# Reading a nanobody interface, mutation by mutation

The target is the ribosomal protein bS18-alanine N-acetyltransferase from a Gammaproteobacteria bacterium.

Target sequence, numbered from 1: MAADPSLGAIRFRAMGGLDLDTVVKIETESYEFPWLRRTFEDCLTASYECWIGELLGREERDEIIGHGILNVSADEAHLLNICVKKQSQGRGFGRDIVGYLIDRAKAKRAQTMFLEVRPSNAIARELYDSVGFRQIGIRKGYYPALEGREDGLVLALSLDGE

Starting nanobody, also numbered sequentially from 1: QVKLEESGGGLVQAGGSLRLSCAASGSILLIYSVGWFRQAPGKEREFVADIFLNTGYIYYADSVKGRFTIYRDNYKNTVYLQMNSLKPEDTAVYYCNASIAFSLIDYWGQGTQVTVSS

Predicted structure:
């Protein structure tokens, strides 16, 4: 019996207010210093690109497995937040979400995408490097940490048709 | 562009209280943290407190822990510093500082004077 080729494929749809209980749960379970619910609400109100990644489930019940927040202003895109549900990590979904957000940025004609990442987040840094992001700066003490603060690396990706 | 406007400074007797306000305008969704620094005459500017707006985490300097409280208005783009049990040593110009995502430059307010008389 051949598997349905659409099963297990990630689908992207716009985030709405009804998704926030699940988004906040995923965020809180995945990060030591998760975004507040208010932060997601503000992004929706400001009409940022707020996206849900889903997998098709049994009986047509989809499973939210991650989210991504992008803002495009003028020729710049800012990847503000990206999260994959902890139980779904290590399966390439982070790369899928980043790829989708890059496509959205290009559709809005952004020329450069920026993001910030903790130096200690080796998995994310490796992903971003493999996509072509390059470090352009450091923000000292940018992130909260259990013992003080952690710097933020500022990364950029050219979107101009490469 | 982000603009910061401080208010709430003044003269108060030791043991008294003041509340400083930092109102932000402009590209405010990119503000990552808002903090307070102070500078007394002849001294270096020193950290007082800050709050990470996207996560809610808060840090205080040891010299103000238990006496000062930083918090964010639920509906306004304003961060407050409630200063209780003020001491003459708290006399300084207090500056609001905002750290902006994707920028290598912080934004500073003009400062507000706090004077604590003995």
């Amino acid at each position: 019996m051949a598997a349905d080729p659409s099963l297990g494929a990630i689908r992207f749809r716009a985030m709405g207010g009804l998704d926030l209980d699940t988004v906040v749960k995923i965020e809180t379970e995945s990060y030591e210093f998760p975004w507040l619910r208010r932060t997601f609400e503000d992004c929706l109100t400001a009409s940022y690109e707020c996206w849900i990644g889903e997998l098709l489930g049994r009986e047509e019940r989809d499973e939210i497995i991650g989210h991504g927040i992008l803002n495009v202003s003028a020729d710049e895109a800012h990847l503000l937040n990206i999260c994959v549900k902890k139980q779904s990590q290590g399966r390439g979904f982070g790369r899928d979400i980043v790829g989708y957000l890059i496509d959205r940025a290009k559709a809005k004609r952004a020329q450069t995408m920026f993001l910030e990442v903790r130096p200690s987040n080796a998995i994310a840094r490796e992903l971003y490097d493999s996509v072509g992001f390059r470090q352009i700066g450091i923000r000292k003490g940018y992130y909260p940490a259990l013992e003080g603060r952690e710097d933020g690396l500022v990364l950029a990706l050219s979107l101009d048709g490469e | 562009q982000v603009k910061l406007e401080e208010s709430g400074g003044g003269l108060v007797q030791a043991g008294g209280s003041l509340r400083l306000s930092c109102a932000a305008s402009g590209s405010i969704l990119l503000i990552y943290s808002v903090g307070w620094f102070r500078q007394a005459p002849g001294k270096e500017r020193e950290f007082v407190a800050d709050i990470f707006l996207n996560t809610g985490y808060i840090y205080y300097a040891d010299s103000v822990k238990g006496r000062f409280t930083i918090y964010r208005d639920n509906y306004k783009n304003t961060v407050y510093l409630q200063m209780n049990s003020l001491k003459p040593e708290d006399t300084a110009v207090y500056y609001c500082n905002a750290s902006i995502a994707f920028s290598l430059i912080d934004y500073w307010g003009q400062g507000t004077q706090v004077t604590v008389s003995s």

Every structure and every binding effect described here is a computer prediction; nothing has been measured in a laboratory.

## L29N and L104Y

The first variant changes two binder residues in the starting design. Leu29, in CDR1, packs against the target's Asp42 and Tyr48. Leu104, in CDR3, only grazes the target's Ile138 and Arg139. Both leucines become polar: a small asparagine at 29 and a larger, aromatic tyrosine at 104.

L29N with L104Y / the target: no real effect predicted. The starting design stays the best so far.

Asn29 keeps Tyr48 but loses Asp42. Tyr104 packs on Gly137, and its side chain hydrogen-bonds to the backbone of Ile136 and Gly137. The binder's Phe52 also picks up Tyr142. The new polar contacts may be offset by the weaker packing at 29, but the pair can't be separated.

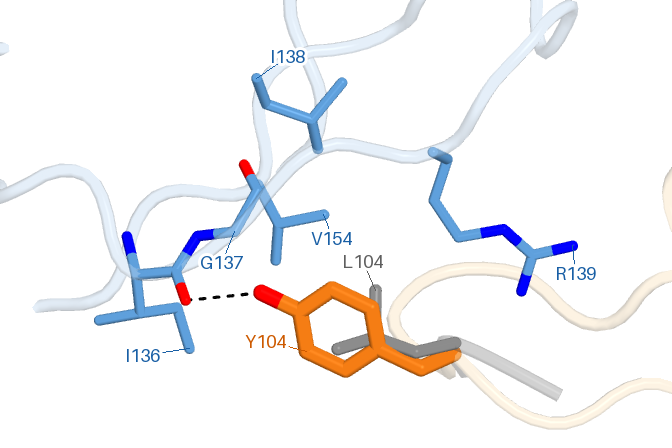
Close-up of L104Y, with the old side chain in gray, the new one in orange and the target's Ile136, Gly137, Ile138, Arg139 and Val154 in blue. Throughout, dashed lines are the polar contacts of just the one model drawn; a bond that most other predictions lack is treated as absent in the text.

## L104W

Position 104 is tried again, alone, with Leu29 back in place. The old Leu104 still makes only slight contact with the target's Ile138 and Arg139. Tryptophan is much larger and mostly nonpolar.

Here's my read on L104W: probably a gain in predicted affinity. It becomes the best design so far.

Trp104 packs on the target's Gly137, Ile138, Arg139 and Val154. Elsewhere, the binder's Leu29 now also reaches Ala46, and its Tyr32 hydrogen-bonds to Arg139. A likely reason is that a broad aromatic side chain covers a surface that leucine left mostly unused.

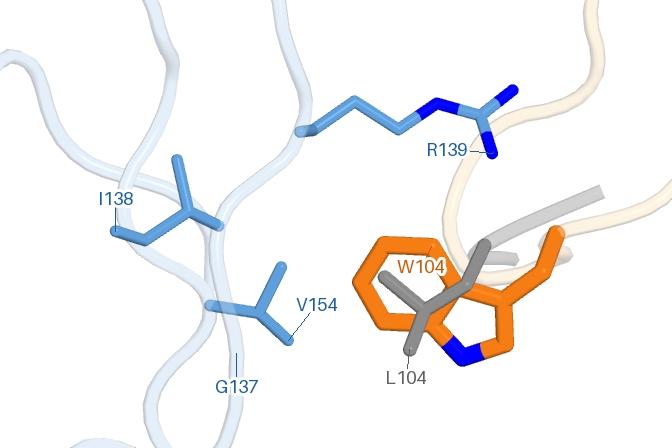
Close-up of L104W, with the target's Gly137, Ile138, Arg139 and Val154.

## N54Q and A101R

This variant again pairs two mutations. In CDR2, Asn54 packs on the target's Trp35, while its own backbone hydrogen-bonds to the backbone of Leu36 and to Thr39. In CDR3, the small Ala101 sits at the edge of Glu116 and Tyr142 without doing much. N54Q lengthens a side chain and keeps its amide; A101R adds length and a positive charge.

Predicted outcome for N54Q with A101R: gain of affinity. Both mutations are carried forward.

Gln54 keeps its backbone bonds and packs on Thr39 as well as Trp35. Arg101 forms a salt bridge with the target's Glu116, hydrogen-bonds to Tyr142 and to the backbone of Leu80, and packs on Leu80 and Tyr142. The opposite charges of Arg101 and Glu116 probably help, though this pair alone can't divide the credit.

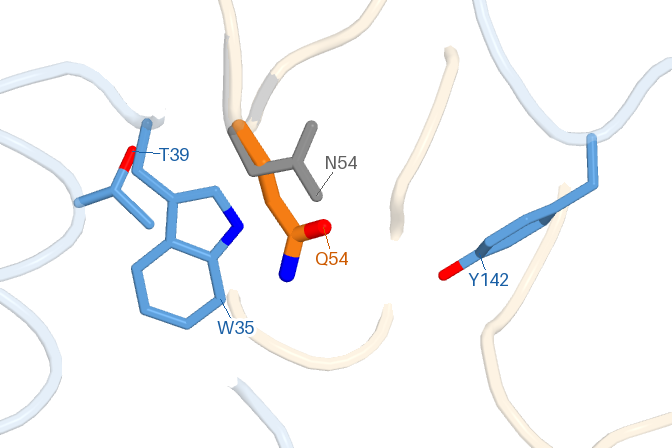
Close-up of N54Q, with the target's Trp35, Thr39 and Tyr142.

## R101W

Now the new arginine is tested by itself. Arg101 holds the target's Glu116 by a salt bridge, bonds to Tyr142 and the backbone of Leu80, and packs on Leu80 and Tyr142. R101W trades the charge for a large aromatic surface.

With R101W, the predicted affinity of the binder for the target falls. The best design so far keeps Arg101.

Trp101 packs on Trp35, Leu80 and Tyr142 and still hydrogen-bonds to Tyr142, but the salt bridge and the bond to Leu80's backbone are gone. Extra aromatic packing apparently doesn't make up for losing a charge that matches Glu116.

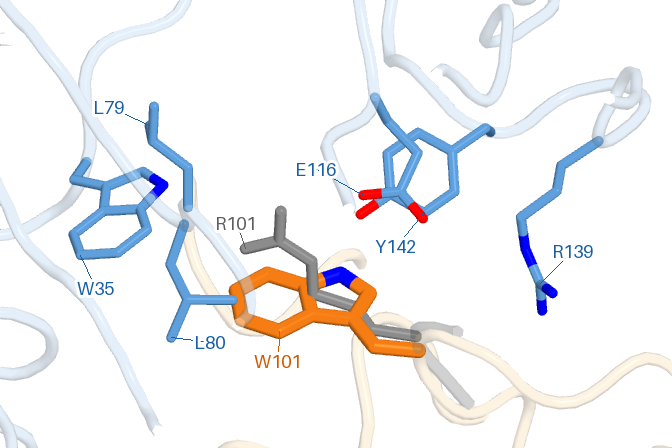
Close-up of R101W, with the target's Trp35, Leu79, Leu80, Glu116, Arg139 and Tyr142.

## L29R and F102Y

Leu29 packs on the target's Ala46 and Tyr48. Phe102, in CDR3, packs on a group of strand residues: His78, Leu80, Phe114, Leu115 and Glu116. L29R introduces a positive charge, while F102Y adds just one hydroxyl group to the ring.

L29R with F102Y / the target: strongly unfavorable, by prediction. Neither mutation is kept.

Arg29 retains only Ala46, and Tyr102 retains only His78. The backbone hydrogen bond from Ile100 to Arg139 disappears, although Asp106 gains a salt bridge with Arg139. A polar hydroxyl probably fits poorly against the largely nonpolar surface that Phe102 covers, but L29R may share the blame.

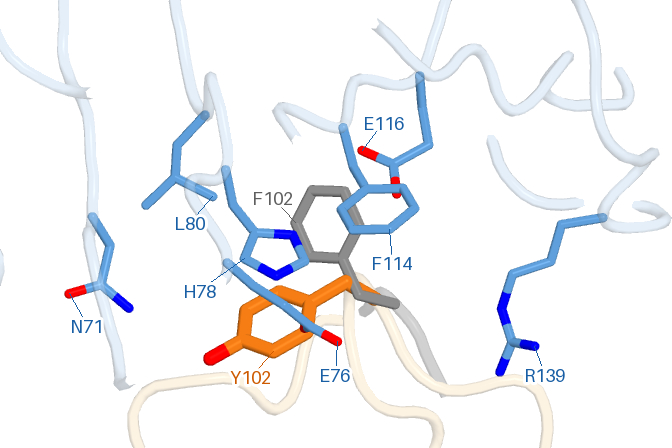
Close-up of F102Y, with the target's Asn71, Glu76, His78, Leu80, Phe114, Glu116 and Arg139.

## L29P

Position 29 comes up alone. Leu29 packs on the target's Ala46 and Tyr48, at the CDR1 edge of the interface. Proline is also nonpolar, but more compact and rigid.

Here's my read on L29P: probably no real difference in predicted affinity. Leu29 stays.

Pro29 packs on Asp42, Cys43, Ala46 and Tyr48, and the backbone of the binder's Lys76 gains a hydrogen bond to Arg38. The longer list of neighbors brings no predicted benefit, perhaps because this nonpolar contact was already adequately filled.

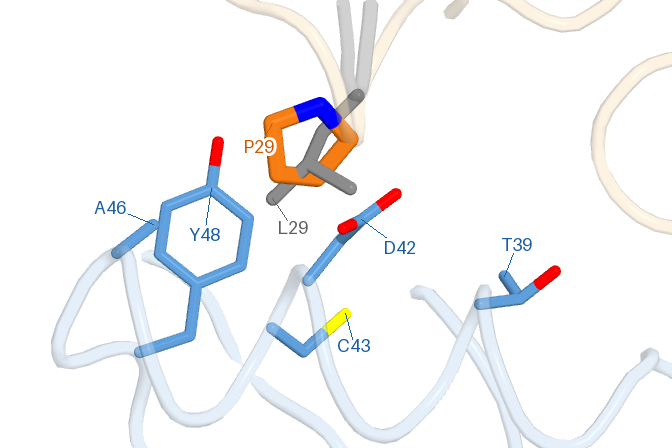
Close-up of L29P, with the target's Thr39, Asp42, Cys43, Ala46 and Tyr48.

## Y32F

Tyr32, in CDR1, hydrogen-bonds to the target's Arg139 and packs on Arg139 and Tyr142. Y32F removes only the hydroxyl, so it asks what that polar group is worth.

Predicted outcome for Y32F: no change in affinity. Tyr32 remains in the best design so far.

Phe32 loses Arg139 altogether and packs on Tyr142 and Tyr143 instead. Thr55 also gains a contact with Pro34. The hydroxyl's bond to Arg139 seems to be worth little here, or else the new aromatic packing makes up for it.

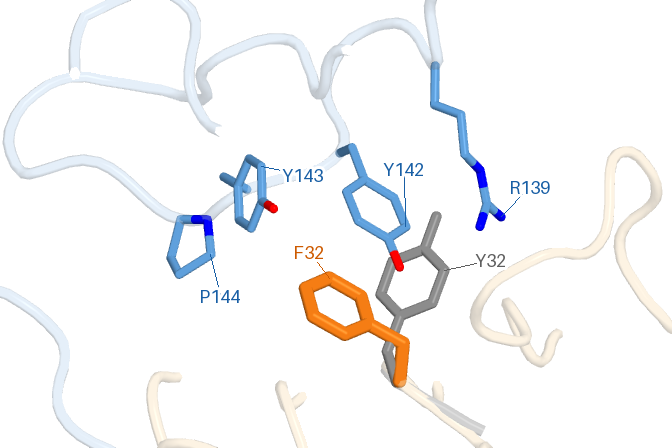
Close-up of Y32F, with the target's Arg139, Tyr142, Tyr143 and Pro144.

## D50P

Asp50, in CDR2, has one clear job: its negative charge forms a salt bridge with the target's Arg149. D50P replaces it with an uncharged, rigid residue.

With D50P, the affinity of the binder for the target is predicted to fall. Asp50 is retained.

Pro50 hardly meets Arg149, and the binder's Phe52 stops packing on that arginine too. Tyr32 leaves Arg139, bonding to the backbone of Tyr142 and packing on Tyr143, while Thr55 gains Pro34. The simplest explanation is that Arg149 is left without its opposite charge.

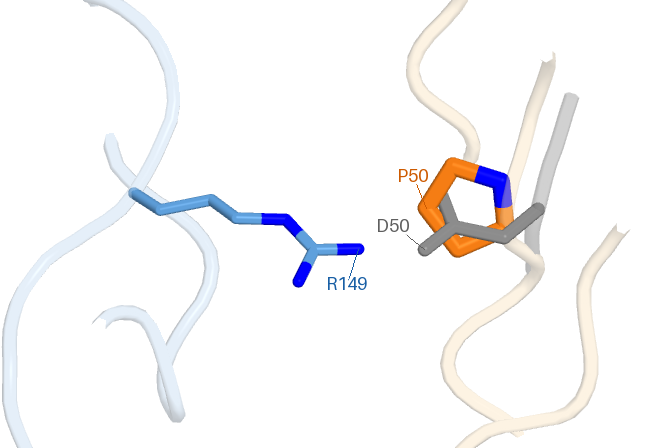
Close-up of D50P, with the target's Arg149.

## Y57T

Tyr57, in CDR2, packs on the target's Phe33 and Pro144. Threonine is much smaller and has no ring, so Y57T tests how much this position depends on aromatic surface.

Y57T / the target: no real effect predicted. The best design so far is unchanged.

Thr57 keeps Pro144 but loses Phe33, while the neighboring Thr55 gains Pro34. That nearby contact may compensate for the missing ring, which would make the tyrosine useful but replaceable.

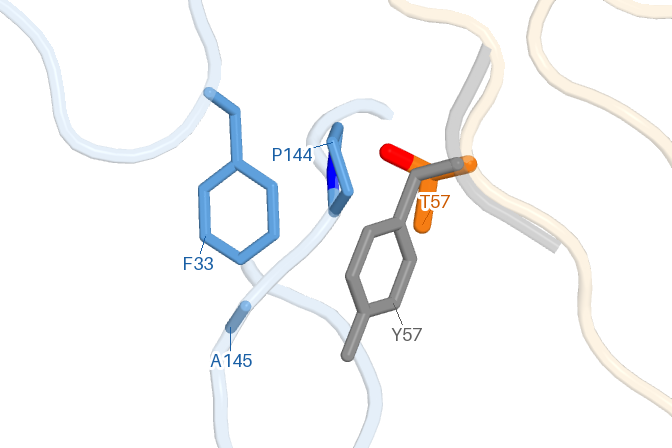
Close-up of Y57T, with the target's Phe33, Pro144 and Ala145.

## L29F

Leu29 is still packing on the target's Ala46 and Tyr48. This time the replacement is phenylalanine, which is nonpolar like leucine but larger and aromatic.

Here's my read on L29F: probably no real difference in predicted affinity. Leu29 stays once more.

Phe29 packs on Asp42, Cys43 and Tyr48 and gives up Ala46. One set of modest contacts replaces another, which suggests that the exact nonpolar shape matters little at this edge.

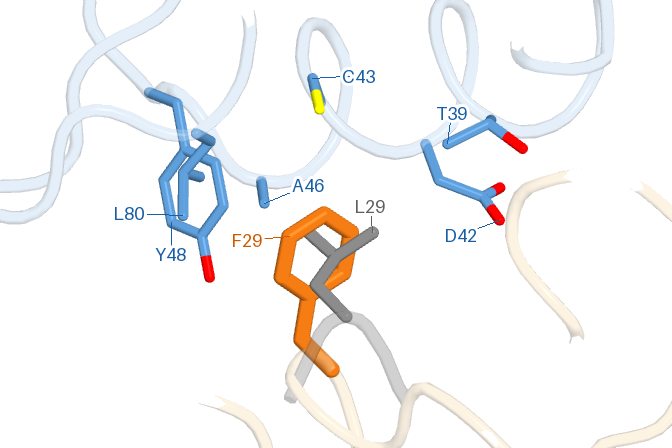
Close-up of L29F, with the target's Thr39, Asp42, Cys43, Ala46, Tyr48 and Leu80.

## I28L and S103E

Ile28, in CDR1, has no steady contact with the target. Ser103, in CDR3, hydrogen-bonds to the target's Arg139 through its backbone, not its side chain. I28L is a modest change of shape, while S103E adds a negative charge close to a positive one.

Predicted outcome for I28L with S103E: no change in affinity. Neither mutation is adopted.

Leu28 still has no steady contact, and Glu103 makes the same backbone bond to Arg139. Its new charge forms no salt bridge in the model, which may be why it adds nothing.

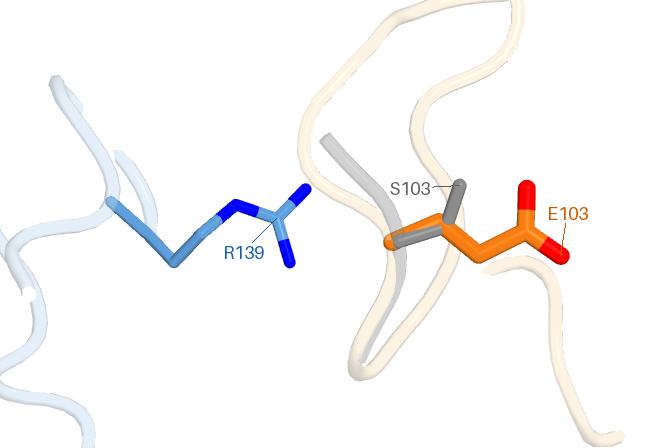
Close-up of S103E, with the target's Arg139.

## R101W and W104S

Two CDR3 positions change together. Arg101 has its salt bridge with the target's Glu116 and its contacts with Leu80 and Tyr142; Trp104 packs on Gly137, Ile138, Arg139 and Val154. R101W removes a charge, and W104S removes a large aromatic side chain.

With R101W and W104S, the predicted affinity of the binder for the target falls. Both original residues are kept.

Trp101 packs on Glu116 and Tyr142 only, and Ser104 has no steady contact. R101W was already predicted to be harmful alone, so the added cost of W104S can't be read off, though serine is plainly too small to replace tryptophan's packing.

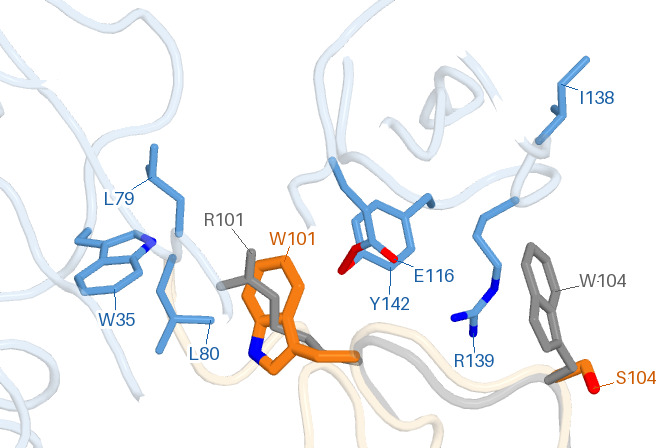
Close-up of R101W and W104S, with the target's Trp35, Leu79, Leu80, Glu116, Ile138, Arg139 and Tyr142.

## I28V

Ile28 returns, this time alone. It has no steady contact with the target, and valine is only slightly smaller and equally nonpolar.

I28V / the target: no real effect predicted. Ile28 stays in the best design so far.

Val28 doesn't touch the target steadily either; the one gain is Thr55 packing on Pro34. A small change at a residue outside the contact surface gives the interface little to respond to.

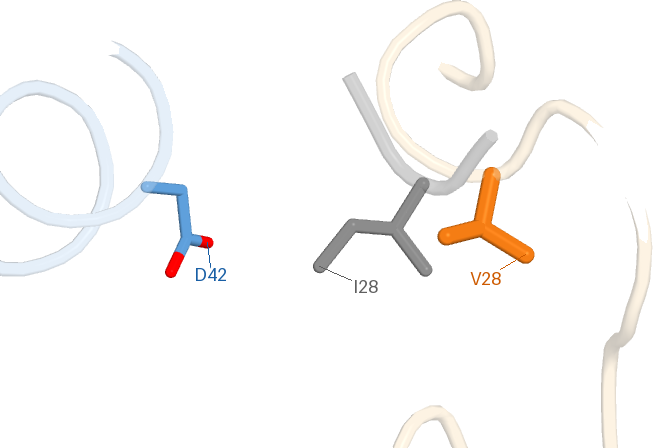
Close-up of I28V, with the target's Asp42.

## L29I and Y57K

Leu29 packs on the target's Ala46 and Tyr48, and Tyr57 packs on Phe33 and Pro144. L29I only rearranges a nonpolar side chain. Y57K is more drastic, swapping an aromatic ring for a flexible positive charge.

Here's my read on L29I with Y57K: probably a loss in predicted affinity. Neither mutation goes forward.

Ile29 packs on Asp42, Cys43 and Tyr48, and Lys57 still packs on Phe33 and Pro144. Tyr32 exchanges Arg139 for a hydrogen bond to the backbone of Tyr142, and Arg101 no longer packs on Tyr142. These shifts don't clearly explain the loss. Position 29 has tolerated other nonpolar residues, so Lys57 is the likelier culprit, but that is unproven.

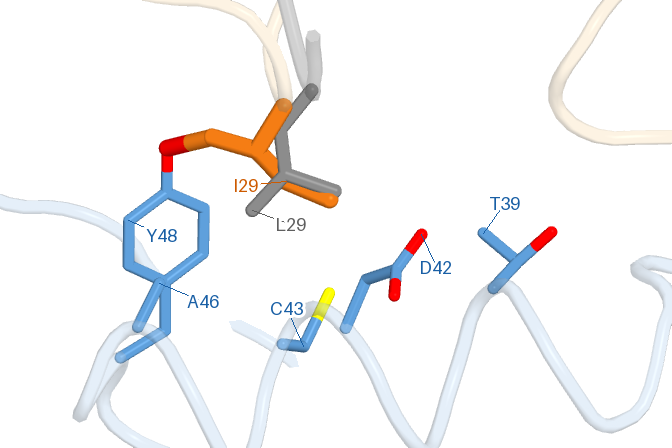
Close-up of L29I, with the target's Thr39, Asp42, Cys43, Ala46 and Tyr48.

## Q54N and Y59E

Gln54 packs on the target's Trp35 and Thr39, with backbone hydrogen bonds to Leu36 and Thr39. Tyr59, also in CDR2, packs on Pro144, Gly148 and Arg149, and its side chain bonds to the backbone of Ala145 and Gly148. Q54N restores the shorter starting residue; Y59E replaces a ring with a negative charge.

Predicted outcome for Q54N with Y59E: no change in affinity. Gln54 and Tyr59 remain.

Asn54 keeps all of Gln54's contacts. Glu59 packs on Arg149 and forms a salt bridge with it, but loses the rest. Tyr32 also lets go of Arg139, and Phe52 of Tyr143, while Thr55 gains Pro34. The new charge pairing may roughly balance what tyrosine provided.

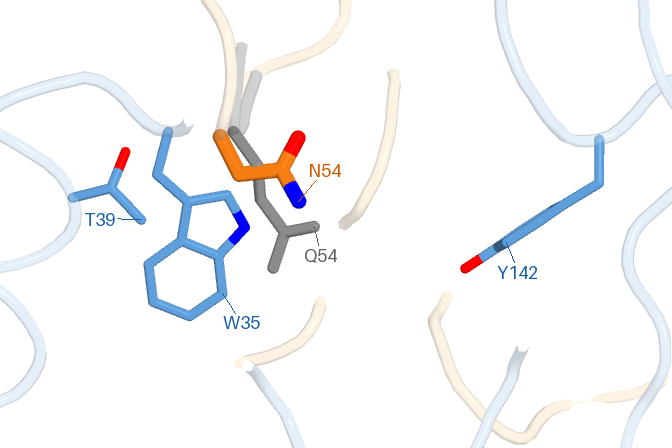
Close-up of Q54N, with the target's Trp35, Thr39 and Tyr142.

## Y32N

Tyr32 hydrogen-bonds to the target's Arg139 and packs on Arg139 and Tyr142. Y32N gives up the ring for a small, polar amide.

With Y32N, the predicted affinity of the binder for the target rises. Asn32 enters the best design so far.

Asn32 packs on Tyr142 and hydrogen-bonds to its backbone. Ser99 takes up a hydrogen bond to Arg139, and Trp104 adds Ile136, although Arg101 loses its contacts with Tyr142. A compact polar side chain seems well suited to the backbone here.

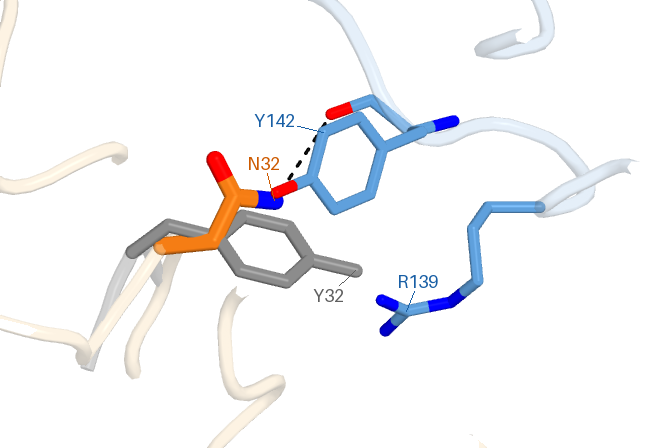
Close-up of Y32N, with the target's Arg139 and Tyr142.

## N32I

The new Asn32 is put to the test. It packs on the target's Tyr142 and hydrogen-bonds to that residue's backbone. Isoleucine is somewhat bulkier and has no polar group in its side chain.

N32I / the target: unfavorable, by prediction. Asn32 is kept.

Ile32 still packs on Tyr142 but can't make the hydrogen bond. Arg101 regains its bond to Tyr142, while Ser99 loses its bond to Arg139. The missing polar group is the likely reason for the drop.

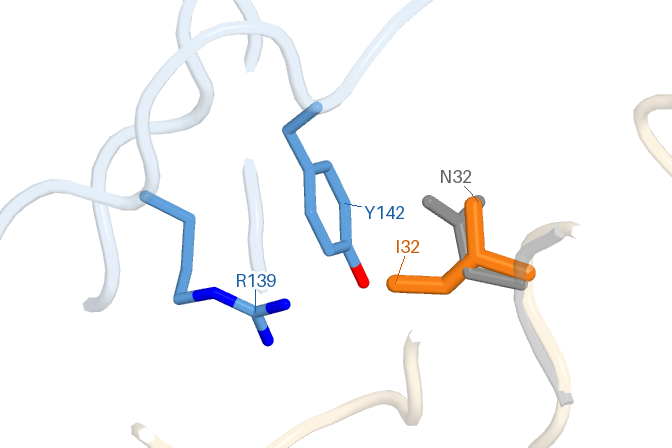
Close-up of N32I, with the target's Arg139 and Tyr142.

## The final design

The best design overall carries Y32N, N54Q, A101R and L104W, and its predicted affinity is far better than that of the starting nanobody.

Final sequence: QVKLEESGGGLVQAGGSLRLSCAASGSILLINSVGWFRQAPGKEREFVADIFLQTGYIYYADSVKGRFTIYRDNYKNTVYLQMNSLKPEDTAVYYCNASIRFSWIDYWGQGTQVTVSS

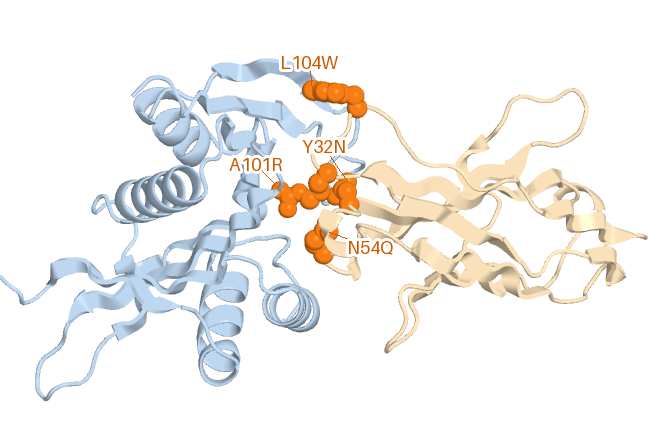
The whole final complex, with the target in pale blue, the binder in pale orange and the side chains that differ from the start as orange spheres.

## What this target wants from a binder

The predictions favor a CDR3 that combines charge with aromatic bulk. Position 101 wants arginine, facing the target's Glu116; tryptophan does worse there. Position 104 wants a large aromatic residue, and tryptophan is the one with a clear predicted gain. Position 102 is best left as phenylalanine against the strand residues around Leu80 and Phe114, although the tyrosine there was tested only alongside L29R.

In CDR1, position 32 favors a small polar residue that can bond to the backbone of Tyr142. Tyrosine and phenylalanine are about equal to each other and behind asparagine, and isoleucine also falls short of it. In CDR2, position 50 needs a negative charge for Arg149.

Other positions are more forgiving. Residue 29 accepts leucine, proline or phenylalanine, and residue 28 seems free to vary among similar nonpolar side chains. Threonine can stand in for Tyr57, but lysine there is suspect. Gln54 and Tyr59 look replaceable, though they were changed only together with other residues.

Above all, avoid removing a charge that pairs with Glu116 or Arg149, and don't assume that more contacts mean tighter predicted binding.